The target is the chi subunit of DNA polymerase III from Gammaproteobacteria, part of the machinery that copies the bacterial chromosome. The binder is a nanobody, numbered sequentially along its chain.

Target sequence: MTRVDFYIHDSLSQLAQNILMCRITEKAWKKNHEVFIRCASEKSVKEMDDLLWGFSAESFVPHQCQGENHAAPVIIGDRLSEAIKSDLLVNLGEDVPTSVSKFQRVIEPTGYDEGSRESARARYKYYQDRGFPIFTHKITLS

Starting nanobody: QVQLQESGGGLVQAGGSLRLSCAASGSTSDFLLMGWYRQAPGKQREFVAISAQVRTDLAGSVKGRFTISRDNAKNTVYLQMNSLEPEDTAVYYCNVLEDLRLYWGQGTQVTVSA

Predicted complex (target, then binder):
């Protein structure tokens, strides 16, 4: 059964949330996962691609944007296709993709503004109503 | 354990300037984000500024008046606040993202009098 992991933060900006997602992606890749980062738009794909190259001076996550052929362990795109063979999804889209159960694990952010938080609550309810195992991670420490 | 030491708060008249500092210690990991948030009485904590390793971001309400900078050798983030207004009165909190953990400082009071 696909495992769903929500990362809860109350105050991060969009940039801060995306940096967090970059670090999570790096850790997943280092644990031998293949990752698809699903963005909401082509503009967001390019922004995330640039960010993954530069979010850490010591990070070297091999990745590519979605295309016809995929050689990198991390793919960034705005749509699922049969060519995507990743085992882990980072979902930066507004909805849950219909083929979400093909992934072993889904990483879900909780949003950075009222609209994205509302969308995240709807995605949480979607998973809960369908009996997906959900784990929540509060990242705030004192 | 990461420890944060904030300084630079205080009382200032409208139009004045303050510089906040936050030194982070207790880890050899790089800090991916260092930033500032603020909370006025009775209000929710709100974003002010962050410094990532290759870029910065500021809240729209402070653009042109505030700047954020970072000294990676000292793991210290600075918030330069110019043209202060009474609406900037709040407790200012430093935060850092170390690995997957977000740490907050205890806060420093900034009070801007008319």
């Amino acid at each position: 059964m696909t495992r769903v992991d929500f990362y809860i933060h109350d105050s991060l900006s969009q940039l801060a949330q995306n940096i967090l997602m970059c670090r999570i992606t790096e850790k997943a890749w280092k644990k031998n996962h293949e990752v698809f980062i699903r963005c909401a738009s082509e503009k967001s794909v390019k922004e995330m691609d640039d960010l993954l190259w530069g979010f850490s001076a010591e990070s070297f996550v091999p990745h590519q944007c979605q295309g016809e052929n995929h050689a990198a362990p991390v793919i960034i795109g705005d749509r699922l296709s049969e060519a995507i063979k990743s085992d882990l999804l980072v979902n930066l889209g507004e909805d849950v993709p219909t083929s979400v159960s093909k992934f072993q694990r889904v990483i879900e952010p909780t949003g950075y503004d009222e609209g994205s938080r509302e969308s995240a609550r709807a995605r949480y309810k979607y998973y809960q109503d369908r009996g997906f195992p959900i784990f929540t991670h509060k990242i705030t420490l004192s | 354990q990461v420890q944060l030491q904030e300084s630079g708060g205080g009382l200032v008249q409208a139009g004045g300037s303050l510089r906040l500092s936050c030194a982070a210690s207790g880890s050899t990991s790089d800090f991916l984000l260092m930033g500032w948030y603020r909370q006025a009485p009775g209000k929710q904590r709100e974003f002010v500024a962050i410094s990532a390793q290759v870029r910065t971001d500021l809240a729209g309400s402070v653009k042109g008046r505030f700047t954020i900078s970072r000294d990676n050798a000292k793991n210290t983030v600075y918030l330069q606040m110019n043209s202060l207004e009474p609406e900037d009165t709040a407790v200012y909190y430093c935060n850092v993202l170390e690995d997957l953990r977000l740490y907050w400082g205890q806060g420093t009071q900034v009070t801007v009098s008319a």

The site centers on a target helix carrying Leu15, Ala16, Ile19, Leu20, Arg23, Ile24 and Lys27. Around it lie the loop from Asp10 to Ser13, the stretch from Leu51 to Glu58, and the tail from Ile139 to Leu141. All structures and binding effects here are computed, and none has been tested experimentally.

The first round applies Gln53Asn/Asp57Glu to CDR2, and predicted binding is essentially unchanged. Gln53 only grazes the target, whereas Asn53 hydrogen-bonds to the backbone of the target's Gly54. The longer Glu57 reaches the target's Ser13 with a hydrogen bond and rests against Leu15. The added contacts bring no clear benefit, so the starting design remains the current lead.

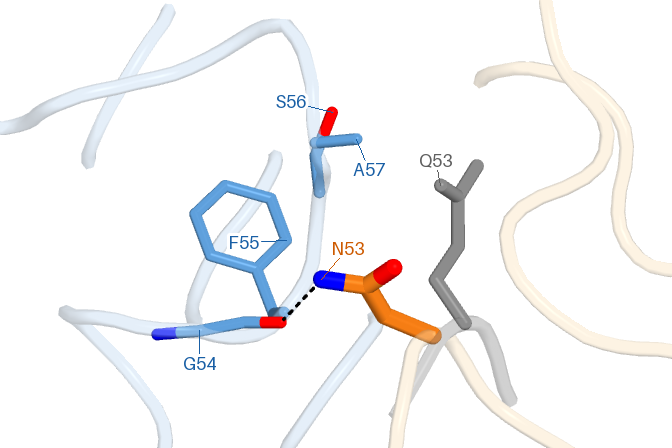
Gln53Asn near the target's Gly54, Phe55, Ser56 and Ala57, with the old side chain gray, the new one orange and target residues blue. Only one of the repeated predictions is pictured each time, with dashes for its possible hydrogen bonds; the text follows the consensus of the predictions, so the two can differ.

Leu32Val/Leu102Lys ranks worse and is dropped. In CDR1, the shorter Val32 keeps the target's Ile19 and Phe55 and adds Ser56, but loses Arg23. In CDR3, Lys102 hydrogen-bonds to the target's Ser11, giving up leucine's contact with Leu12 and its backbone hydrogen bonds to Ile139 and Leu141. The binder's Tyr37 also loses its bond to the Ser11 backbone. New contacts elsewhere apparently do not compensate.

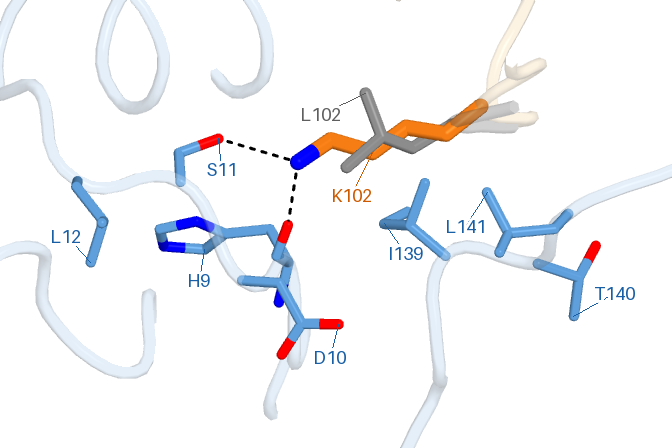
Leu102Lys with the target's His9 to Leu12 and Ile139 to Leu141.

With Leu97Phe/Arg101Tyr, both in CDR3, the design is expected to be a weaker binder. Each ring touches more of the target: Phe97 adds Ile19 to Leu20, and Tyr101 adds Ile139 to Leu141. However, the binder's Tyr37 loses its hydrogen bond to Ser11, and its Leu102 shifts from the target's Leu12 to Asp10. The extra bulk may disturb the neighboring fit, and neither mutation is kept.

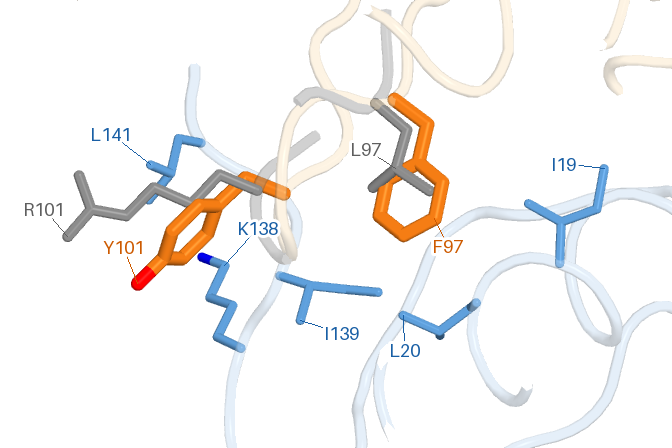
Leu97Phe/Arg101Tyr among the target's Ile19, Leu20, Lys138, Ile139 and Leu141.

Leu97Ile/Asp99Trp comes out far behind in the prediction. The model cannot place this variant reliably, so only the old contacts offer clues. In the current lead, Leu97 lies against the target's Leu20, and Asp99 forms a salt bridge with Lys27. Tryptophan cannot supply that charge pairing, which seems the larger disruption, though isoleucine's different branching could also matter.

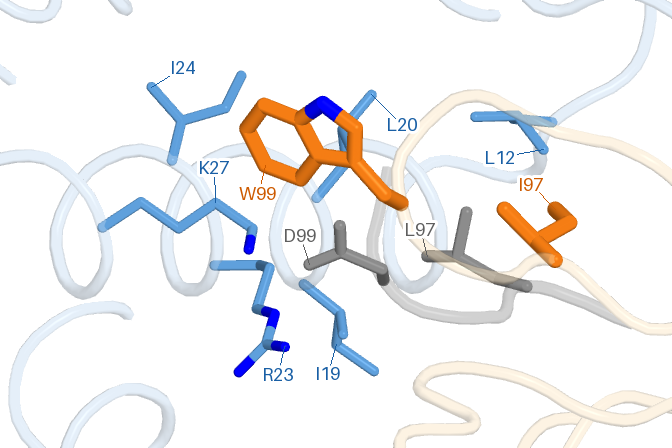
Leu97Ile/Asp99Trp with the target's Ile19, Leu20, Arg23, Ile24 and Lys27.

Next comes Asp30Tyr/Leu32His in CDR1, for which predicted binding is much weaker, with no dependable binding geometry. Asp30 sits near the like-charged Glu58 of the target, while Leu32 nestles among Ile19, Arg23 and Phe55. A polar histidine may suit that largely greasy patch poorly, or tyrosine may be too large for its spot. The current lead stays.

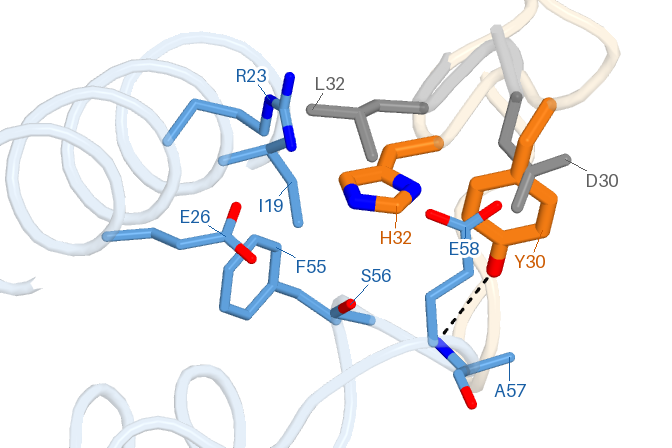
Asp30Tyr/Leu32His beside the target's Ile19, Arg23, Phe55 and Glu58.

Asp57Glu/Leu100Tyr is predicted to be harmful and is set aside. Glu57 makes the same contacts with the target's Ser13 and Leu15 as in the neutral first round, so suspicion falls on CDR3. There, Leu100 spans the target's Arg23, Ile24 and Lys27, but Tyr100 retains only Lys27. Leucine probably fits between those side chains better than a rigid ring does.

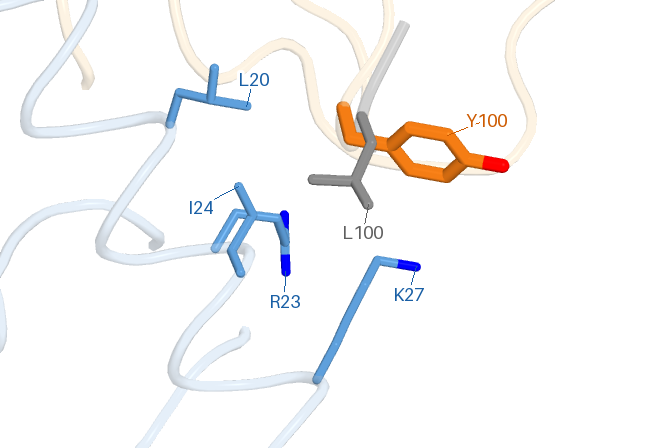
Leu100Tyr against the target's Leu20, Arg23, Ile24 and Lys27.

Leu33Glu/Asp99Gly ranks far worse, and its position on the target is uncertain. Leu33 in CDR1 normally covers the target's Ala16 and Ile19, a nonpolar surface that offers a glutamate no charge partner. Gly99 meanwhile removes the side chain that pairs with the target's Lys27. Either change could explain the result, and both are discarded.

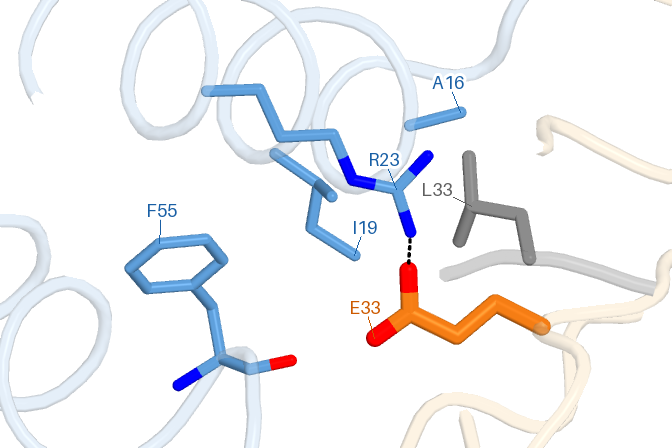
Leu33Glu near the target's Ala16, Ile19, Arg23 and Phe55.

For Leu32Asp/Leu97Trp, predicted binding is much weaker, and no trustworthy complex emerges. Both leucines cover the hydrophobic middle of the target helix, at Ile19 and Leu20 respectively. Aspartate would be costly to bury there, even with the target's Arg23 nearby, and tryptophan may crowd the space. The starting design still leads.

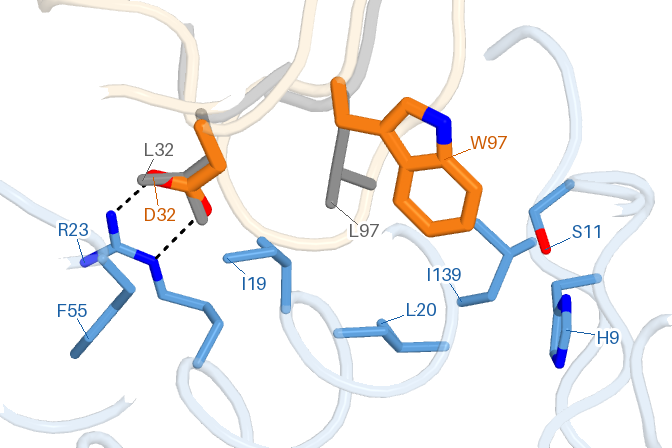
Leu32Asp/Leu97Trp around the target's Ile19, Leu20, Arg23 and Phe55.

Val54Leu/Asp99Gln comes out behind in the prediction and is not adopted. In CDR2, Leu54 touches the target's Gly54 just as valine does. Gln99 still reaches the target's Lys27, but through a neutral hydrogen bond in place of a salt bridge. This suggests that the charge itself matters, and the surviving polar link may be why the loss is milder than in the earlier rounds at position 99.

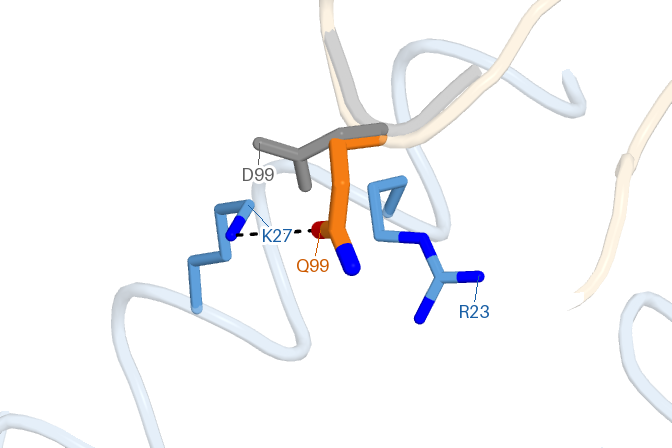
Asp99Gln facing the target's Arg23 and Lys27.

Asp30Ser/Leu102Phe is expected to be a stronger binder and becomes the current lead. Ser30 has little contact with the target's Glu58 in this model, but it removes a likely repulsion between acids. Phe102 preserves the backbone hydrogen bonds to the target's Ile139 and Leu141 while laying its ring against His9, Ser11 and Ile139. The binder's Tyr37 takes over the contact with Leu12. Both mutations make chemical sense, and their contributions cannot be separated.

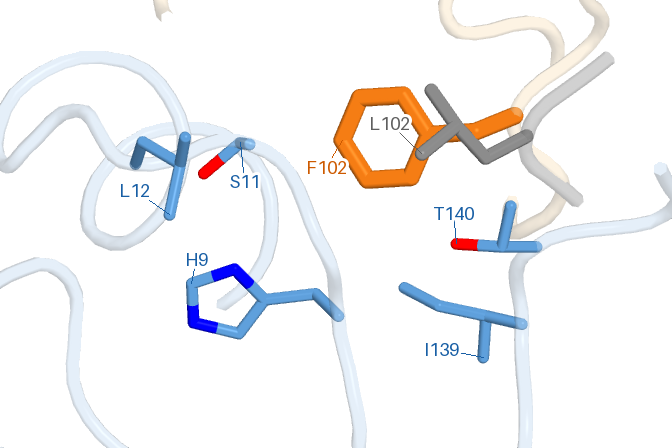
Leu102Phe among the target's His9, Ser11, Leu12, Ile139 and Thr140.

On this background, Gln53Arg/Asp57Glu ranks better, and both mutations are carried forward. Arg53 hydrogen-bonds to the backbone of the target's Gly54 and extends along Ser56 and Ala57. Glu57 bonds to the target's Ser13 and the Leu15 backbone, which aspartate does not reach here. The binder's Arg55 also gains a salt bridge to the target's Asp50, while its Ile50 leaves Ala16. Since Glu57 brought no net gain in earlier pairings, the arginine or the new combination may be responsible.

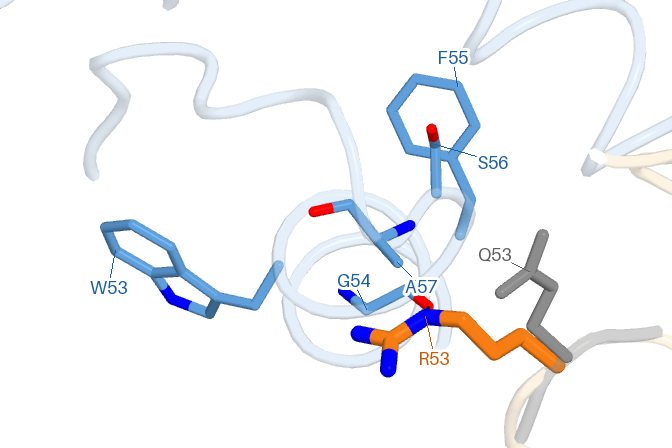
Gln53Arg along the target's Trp53, Gly54, Phe55, Ser56 and Ala57.

Glu57Thr/Asp99Tyr is predicted to be very harmful, leaving no reliable arrangement to inspect. In the current lead, Asp99 pairs with both Arg23 and Lys27 of the target, and tyrosine forfeits that attraction. Threonine may also be too short to maintain Glu57's bonds to the target's Ser13 and Leu15. Neither mutation is retained.

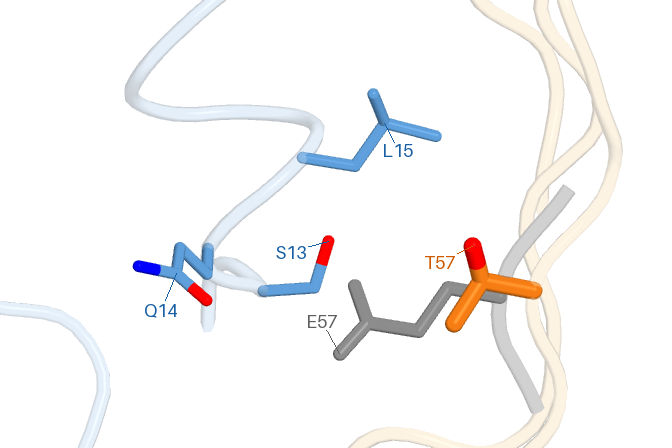
Glu57Thr beside the target's Ser13, Gln14 and Leu15.

With Ser30Arg/Leu33Lys, the design ranks far worse and cannot be placed with confidence. Ser30, which hydrogen-bonds to the target's Glu58 in the current lead, gives way to a much longer side chain. Lys33 puts a charge over the target's Ala16 and Ile19. Both charge signs at position 33 have now accompanied large losses, suggesting a need for a nonpolar residue, although neither was tried alone. The current lead holds.

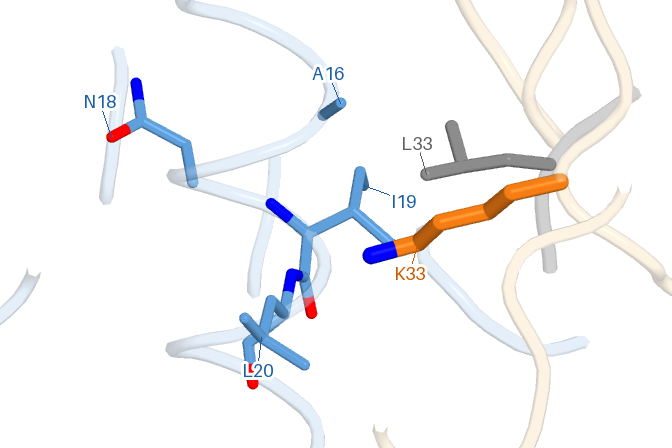
Leu33Lys, laid onto the earlier design's pose, with the target's Ala16, Asn18, Ile19 and Leu20.

Arg55Gly/Arg101Lys comes out ahead in the prediction and becomes the current lead. Gly55 in CDR2 surrenders arginine's salt bridge to the target's Asp50, its contact with Leu51 and most of that with Leu15. Position 101 goes from brushing the target's tail to having no persistent contact. The contacts do not explain the gain, though glycine might let CDR2 settle more comfortably.

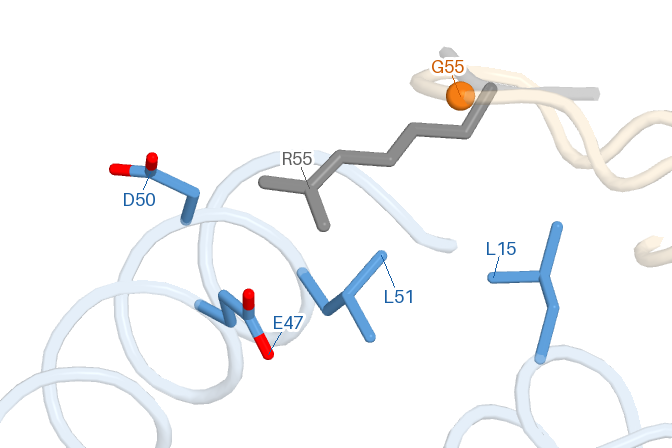
Arg55Gly near the target's Leu15, Glu47, Asp50 and Leu51.

Predicted binding is much weaker for Leu32Ile/Asp99Leu, which is dropped. Ile32 retains leucine's contacts with the target's Ile19, Arg23, Phe55 and Ser56. Leu99, by contrast, loses the salt bridges to Arg23 and Lys27 and only skims Arg23. With the CDR1 contacts intact, the missing negative charge is the most likely cause.

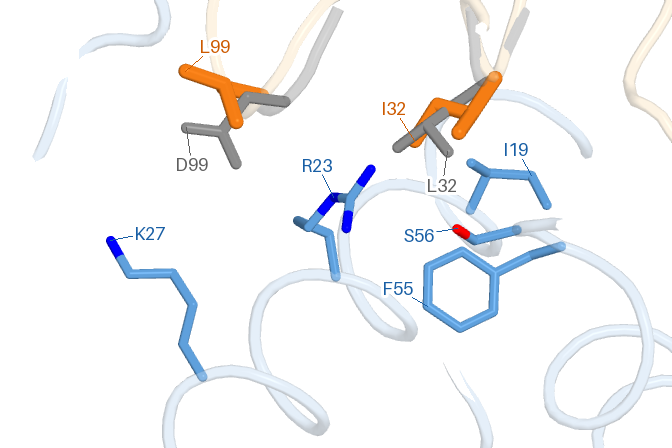
Leu32Ile/Asp99Leu with the target's Ile19, Arg23, Lys27, Phe55 and Ser56.

Glu57Asp/Phe102Tyr is predicted to be harmless but no improvement, so the current lead stays. Asp57 keeps the hydrogen bond to the target's Ser13 but not those to the Gln14 and Leu15 backbone. Phe102, which by now lies against the target's Leu20, Ile139 and Leu141, trades Leu20 for Thr140 on becoming tyrosine. The binder's Tyr37 and Phe47 lose their hold on Ser11 and Ser13, while its Ser30 and Ile50 gain contacts with Ser56 and Ala16. These changes seem to balance.

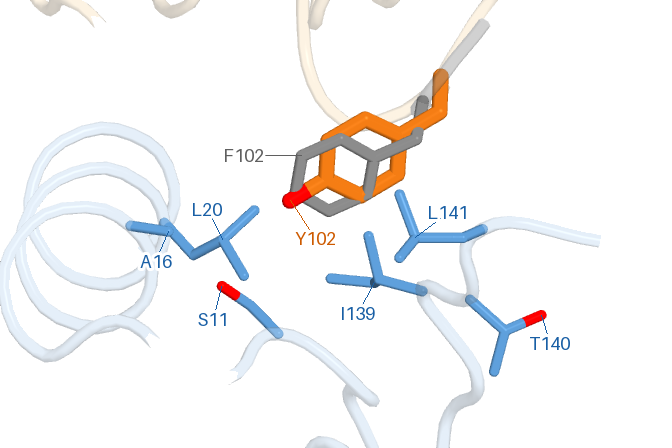
Phe102Tyr among the target's Leu20, Ile139, Thr140 and Leu141.

Leu32Val/Leu97Thr is expected to be a weaker binder and is not kept. Val32 holds only the target's Ile19, losing Arg23, Phe55 and Ser56, and the small, polar Thr97 scarcely reaches Leu20. The binder's Leu100 picks up a contact with Leu20, and its Tyr37 one with Leu12, but the shorter side chains probably leave the helix less well covered.

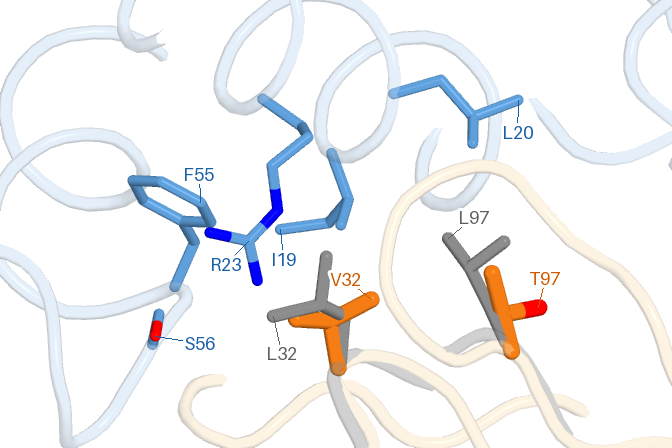
Leu32Val/Leu97Thr with the target's Ile19, Leu20, Arg23, Phe55 and Ser56.

The best design overall carries Asp30Ser/Gln53Arg/Arg55Gly/Asp57Glu/Arg101Lys/Leu102Phe. Its predicted binding is much stronger than that of the starting nanobody, and its interface is modeled with confidence.

Final sequence: QVQLQESGGGLVQAGGSLRLSCAASGSTSSFLLMGWYRQAPGKQREFVAISARVGTELAGSVKGRFTISRDNAKNTVYLQMNSLEPEDTAVYYCNVLEDLKFYWGQGTQVTVSA

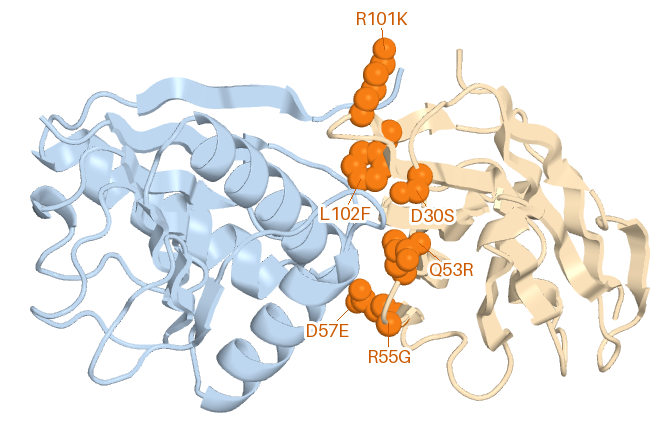
The final complex, with the target pale blue, the binder pale orange and the side chains that differ from the start as orange spheres.

The predictions favor a binder that covers the target helix with aliphatic side chains: Leu32 over Ile19 and Phe55, Leu33 over Ala16 and Ile19, Leu97 over Leu20, and Leu100 among Arg23, Ile24 and Lys27. They also favor a negative charge at binder position 99, facing the target's Arg23 and Lys27. Every variant that replaces Asp99 or one of these leucines ranks worse, although mutations always came in pairs, so individual roles remain inferences.

Around that core, the preferred binder has a small, neutral Ser30 beside the target's Glu58, Arg53 along Phe55 to Ala57, and an acid at position 57 bonding to Ser13. An aromatic ring at position 102 suits the target's Ile139 and Leu141. In the final model, the framework residues Tyr37, Arg45 and Phe47 hold the target loop from Asp10 to Ser13, while binder positions 55 and 101 appear to need little direct contact. The changes to avoid are charges at binder positions 32 and 33, rings or shorter side chains in place of the core leucines, and above all the loss of the acid at position 99.